Our target was an NYN domain-containing protein from a Chloroflexota bacterium, possibly just one domain of it, and we began with a helical minibinder of 93 residues. Every structure and binding outcome here was predicted by computer, and none was measured.

Target sequence: MASSSHCGSSRRCVPRSSTRSFSSPLWPTSTRRWCPSACSTCGSSSRVERLIVDGYNVIHAWPSLKRLLSEASLEAARDKLVERVGVLGMISGESVTVVFDAHHSNAMANSEETVEGVRVVFTRRGHSADHAIERIAYAASNSGDIITVATSDRFQRDLVRGMGGAVISALELERRVTEAESEMTRRVKRYQ

Starting binder: SLFRALRRARSSRAFRRALRRILRFIRRLMRRRRYSRSVRQRFRFYRRLFRRLRRRARRAARSGNEEYLRFLLQLFRMFLFNLRRYLRRIARQ

The binder rested on the target through its third and fourth helices. From helix 3, Phe45, Leu49 and Arg52 lay along the target's helical stretch from Phe155 to Gly162, while Arg48 and Arg52 paired with the target's Asp158, and Arg56 with its Glu134. From helix 4, Tyr68, Phe71, Gln74, Leu75, Met78 and Phe79 covered a surface that included the target's His131, Tyr138 and Met163.

Mutations were always made on the best design so far, which we will call the template. At first, that was the starting binder.

## Design 1: F71E

We began with F71E, in helix 4. The binder's Phe71 had packed against the target's Glu134, Arg135 and Tyr138.

With this mutation, the binder was predicted to bind much less strongly, and no reliable pose emerged. Glutamate might have paired with Arg135, but it also removed a broad aromatic surface and put a negative charge near Glu134. Probably the packing was too valuable to give up.

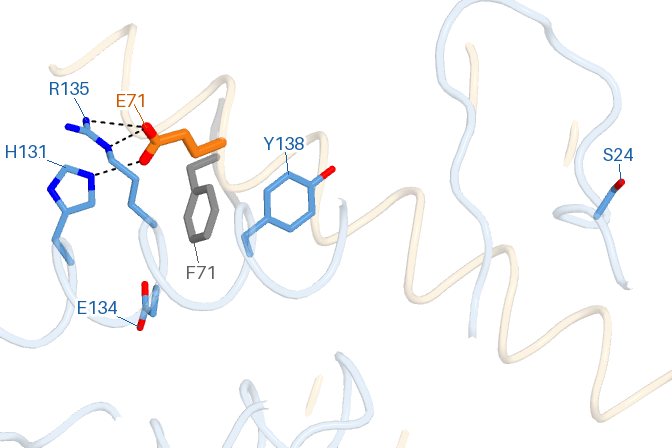
F71E, with the old side chain in gray, the new one in orange, and target residues including Glu134, Arg135 and Tyr138 in blue. The close-ups each come from a single predicted structure, whose polar contacts are dashed; the description keeps to bonds found in a majority of the models.

## Design 2: Y68E, Q74M, M78F

Next came Y68E, Q74M and M78F, all in helix 4. Tyr68 had leaned on the target's His131 and hydrogen-bonded to its Glu134. Gln74 and Met78 had both touched the target's Tyr138, with Met78 also reaching Met163.

The predicted binding was about unchanged, so we kept the template. Glu68 formed a salt bridge with the target's Arg135, while Met74 and Phe78 kept their predecessors' partners. The pose shifted: the binder's Arg52 gained packing on Leu159, Arg48 stopped packing on Asp158, and Arg56 came close to the like-charged Arg135. Gains and losses may have cancelled.

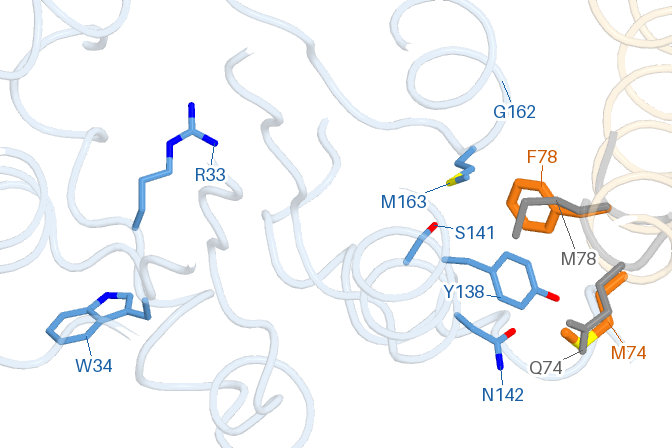
M78F and Q74M, with target residues including Tyr138, Ser141, Asn142 and Met163.

## Design 3: S11G

S11G changed a binder loop, where Ser11 had made no lasting contact with the target.

This design was expected to come out roughly level with the template, which stayed. Gly11 made no lasting contact either, and any added flexibility was presumably too far from the interface to matter.

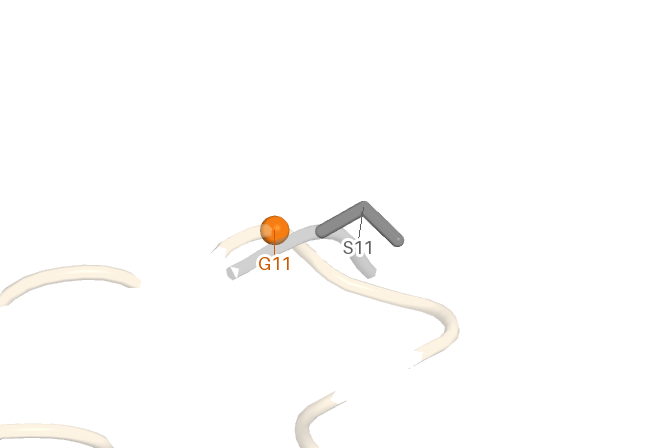
S11G, with no target residue near enough to be drawn.

## Design 4: L49V, Q74P, L75T

Here we combined L49V in helix 3 with Q74P and L75T in helix 4. Leu49 had sat against the target's Asp158, Leu159 and Gly162. Gln74 and Leu75 had shared its Tyr138, and Leu75 had also met Met163.

The computed effect on binding was strongly unfavorable, with no trustworthy pose. Proline tends to disrupt a helix, and valine and threonine are shorter than leucine and less comfortable in helices. Any of these could have contributed, and we could not separate them.

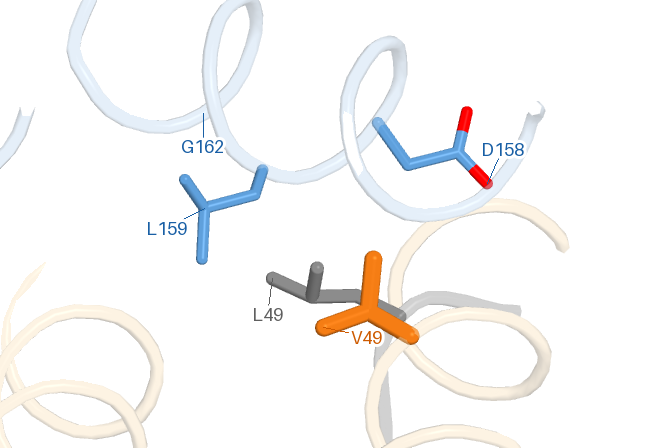
L49V, with the target's Asp158, Leu159 and Gly162.

## Design 5: R52L

With R52L we stayed in helix 3. Arg52 had packed on the target's Phe155 and Asp158, forming a salt bridge with the latter.

So mutated, the binder was predicted to bind more strongly, and it became the template. The pose shifted, and Leu52 settled against the target's Phe155 and Leu159. The binder's Arg48 lost its packing on Asp158, though it remained available as a charge partner. The likely lesson is that this greasy patch suited leucine better than arginine, even at the price of a salt bridge.

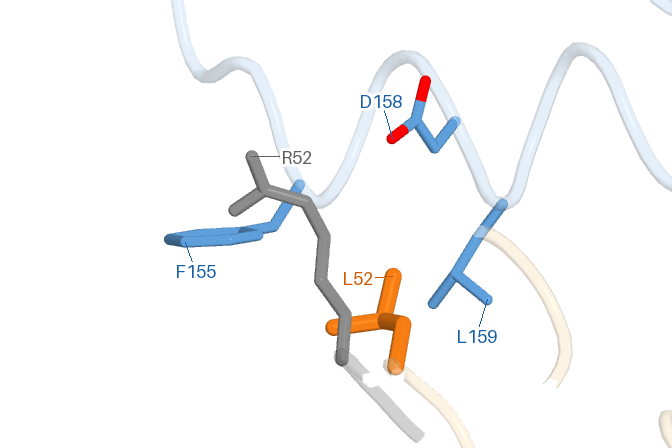
R52L, with the target's Phe155, Asp158 and Leu159.

## Design 6: R42V, E67D, Q74E

On the Leu52 template we made R42V, E67D and Q74E. Arg42, in helix 3, had no regular partner. In helix 4, Glu67 had formed salt bridges with the target's Arg124 and Arg135, and Gln74 had rested on its Tyr138.

Modelled binding improved, and all three mutations passed into the template. Val42 packed on Leu26 in a target loop, where the binder's Phe45 now reached Trp27 and Pro28, and its Tyr46 reached Pro28. Asp67 held the target's Arg135 through a salt bridge and a backbone hydrogen bond. Glu74 kept the packing on Tyr138 and added a hydrogen bond to it. Both the wider nonpolar footprint and the polar bonds may have helped, but no single mutation could take the credit.

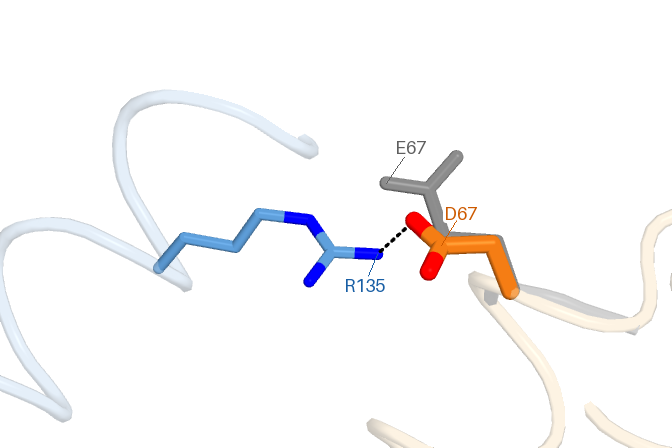
E67D and the target's Arg135, with the old binder overlaid on the new pose.

## Design 7: R56K, Y68P, N82D

We then tried R56K in helix 3, with Y68P and N82D in helix 4. Arg56 and Tyr68 had both engaged the target's Glu134, and Tyr68 had also packed on His131. In this template, Asn82 hydrogen-bonded to the backbone of the target's Gly162.

This design was expected to fall far behind the template, and it found no dependable pose. Lysine kept the positive charge, but proline removed a ring and may have distorted the helix, while aspartate cannot donate a hydrogen bond as asparagine does. The blame could not be divided.

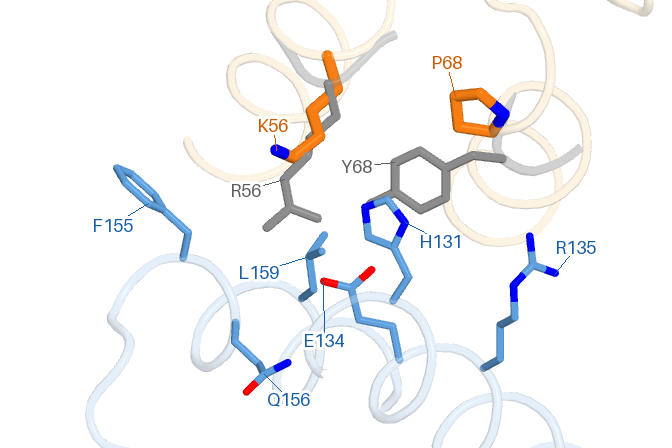
R56K and Y68P overlaid on the template's pose, with target residues including His131, Glu134 and Arg135.

## Design 8: L52F, M78H, R89L

This design carried L52F in helix 3, and M78H and R89L in helix 4. Leu52 had contacted the target's Phe155 and Leu159, Met78 had lain among its Thr31, Tyr138 and Met163, and Arg89 had only grazed Thr29.

The predicted effect was sharply unfavorable. Phe52 kept both partners and Leu89 merely brushed the target's Phe22, but His78 retained only Tyr138. The pose moved, costing the binder its contacts with Pro28 and the salt bridge from Asp67 to Arg135. A more polar residue at 78 or extra bulk at 52 might have unsettled the fit, though neither was tested alone.

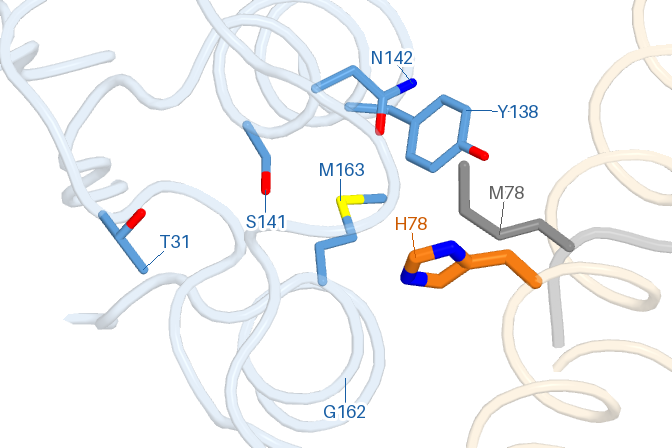
M78H, with target residues including Thr31, Tyr138 and Met163.

## Design 9: F71K

F71K returned us to the binder's Phe71, still set against the target's Glu134, Arg135 and Tyr138.

With lysine there, the binder was predicted to bind far more weakly, and no convincing pose appeared. Both charges had now fared badly at this position, which suggested that the common problem was losing the nonpolar ring.

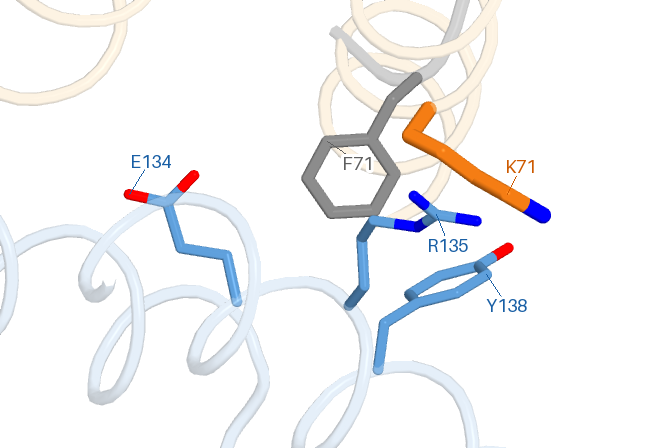
F71K, with the target's Glu134, Arg135 and Tyr138.

## Design 10: Y86F

Y86F removed a hydroxyl group farther along helix 4, where Tyr86 had no consistent contact with the target.

Computed binding was essentially unchanged, and the template stood. Phe86 also stayed clear of the target, so the hydroxyl probably had little to contribute. The binder's Phe45 lost touch with the target's Pro28 at no evident cost.

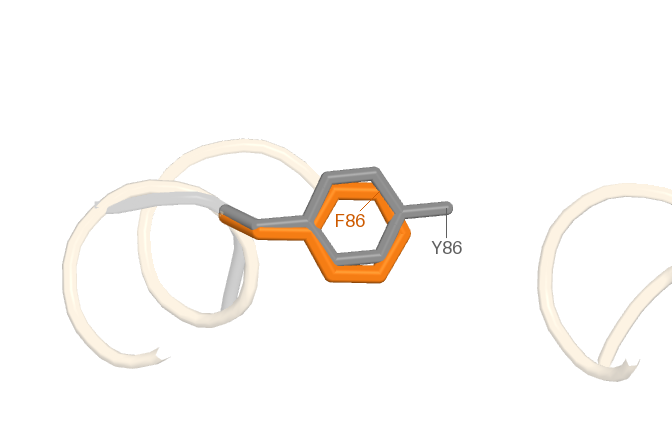
Y86F, with the old binder overlaid on the new pose and no target residue close enough to show.

## Design 11: R55V

R55V lay in helix 3, where Arg55 had only skimmed the target's Phe155.

This design was expected to perform about as well as the template, which we retained. Val55 had no stable partner, and the binder's Phe45 and Tyr46 both let go of the target's Pro28. Apparently, neither the glancing arginine contact nor the packing on Pro28 carried much weight.

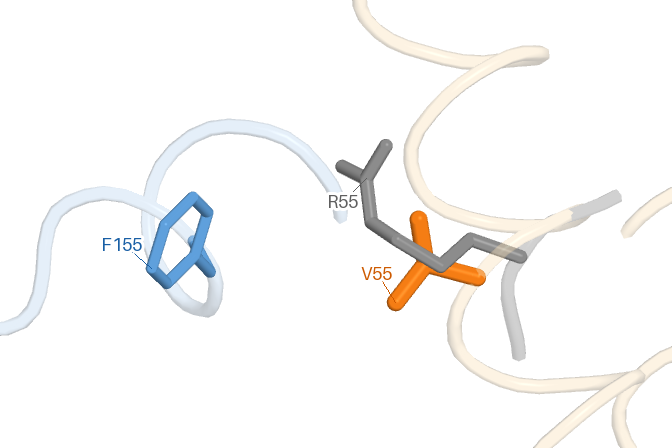
R55V, with the target's Phe155.

## Design 12: L49K

L49K changed the helix 3 leucine that had packed on the target's Asp158, Leu159 and Gly162.

The modelled effect on binding was severely unfavorable, leaving no credible pose. You might have expected lysine to pair with Asp158, but burying a charge against Leu159 and Gly162 would probably be costly. The earlier design containing Val49 was also consistent with a preference for leucine, although it carried other mutations.

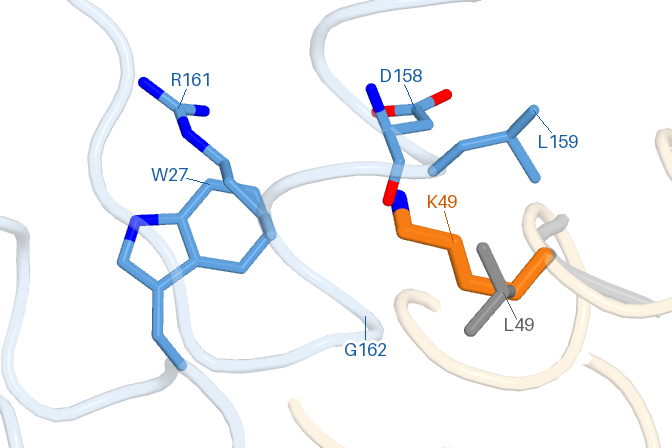
L49K overlaid on the template's pose, with target residues including Asp158, Leu159 and Gly162.

## Design 13: F45V, Y68H, M78T

Here we made F45V in helix 3, with Y68H and M78T in helix 4. Phe45 had spanned the target's Trp27 and Pro28 on one side and Asp158, Arg161 and Gly162 on the other. Tyr68 had met the target's His131 and Glu134, and Met78 its Thr31, Tyr138 and Met163.

Together, these mutations were predicted to weaken binding greatly, and the pose could not be established. All three side chains became smaller, so the interface may have lost too much packing at once.

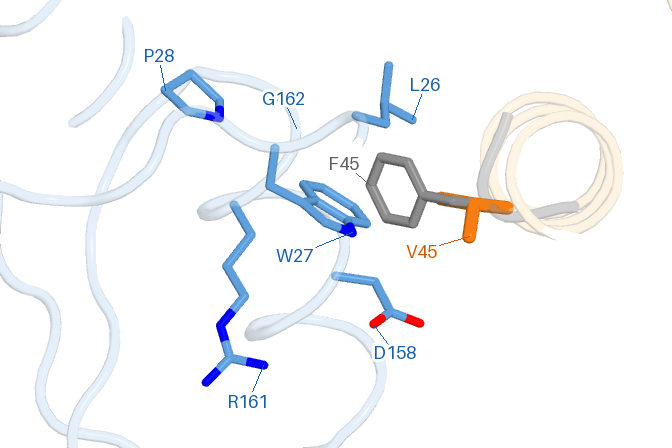
F45V, with target residues including Trp27, Pro28, Arg161 and Gly162.

## Design 14: F71Y

F71Y added a hydroxyl group to the binder ring that had rested on the target's Glu134, Arg135 and Tyr138.

Predicted binding dropped far below the template's. Yet Tyr71 kept all those partners and gained a hydrogen bond to the backbone of Glu134. Elsewhere, the binder's Phe45 lost the target's Trp27 and Pro28, and Tyr46 lost Pro28. Accommodating the hydroxyl may have disturbed the fit, but the contacts did not fully explain so large a drop. Evidently, a ring alone was not enough.

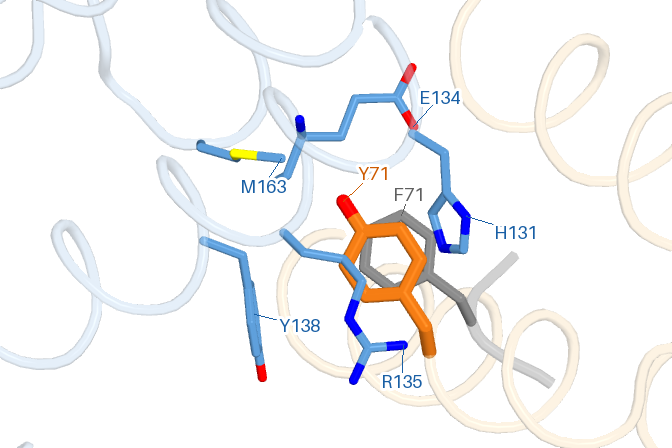
F71Y, with target residues including Glu134, Arg135 and Tyr138.

## Design 15: F45M

F45M replaced the binder's Phe45, which had bridged the target's Trp27 and Pro28 to its helix at Asp158, Arg161 and Gly162.

This design was expected to land well behind the template. Met45 touched only the target's Leu26, and the binder's Asn82 lost its hydrogen bond to Gly162. A flexible chain, though hydrophobic, apparently could not stand in for a broad, rigid ring.

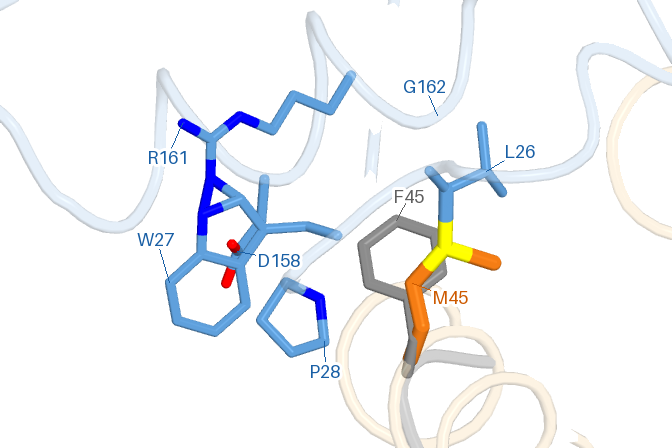
F45M, with target residues including Leu26, Trp27, Arg161 and Gly162.

## What the predictions favored

The best overall was design 6, carrying R52L, R42V, E67D and Q74E. It was predicted to bind better than the starting binder, with a confidently modelled interface.

Final binder: SLFRALRRARSSRAFRRALRRILRFIRRLMRRRRYSRSVRQVFRFYRRLFRLLRRRARRAARSGNEDYLRFLLELFRMFLFNLRRYLRRIARQ

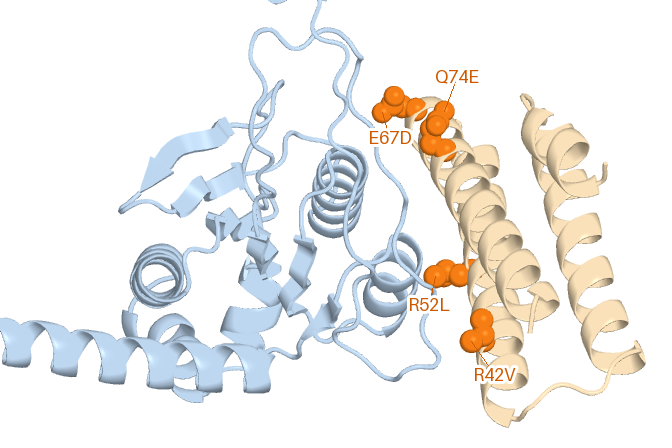
The final complex, with the target in pale blue, the binder in pale orange and the mutated side chains as orange spheres.

The predictions favored a nonpolar center on the binder's third and fourth helices. The clearest preferences were phenylalanine at 45, between the target's Trp27 loop and Gly162, leucine at 49 against Leu159 and Gly162, and phenylalanine at 71 against Glu134, Arg135 and Tyr138. Leucine was preferred to arginine at 52, facing the target's Phe155 and Leu159. The binder's Leu75, Met78 and Phe79 completed this surface around the target's Met163, though none was tested alone.

Around that center, the best design paired the binder's Arg48 with the target's Asp158, Arg56 and Tyr68 with Glu134, and Asn82 with Gly162. Asp67 facing Arg135, Glu74 facing Tyr138 and Val42 facing Leu26 were favored as a group. Binder positions 11, 55 and 86 tolerated the changes tried.

Above all, the predictions argued against a charge at binder position 49 or 71, and against even the mild-looking swaps to tyrosine at 71 or methionine at 45. Less directly, they warned against prolines in the contact helix and against shrinking several packing side chains together.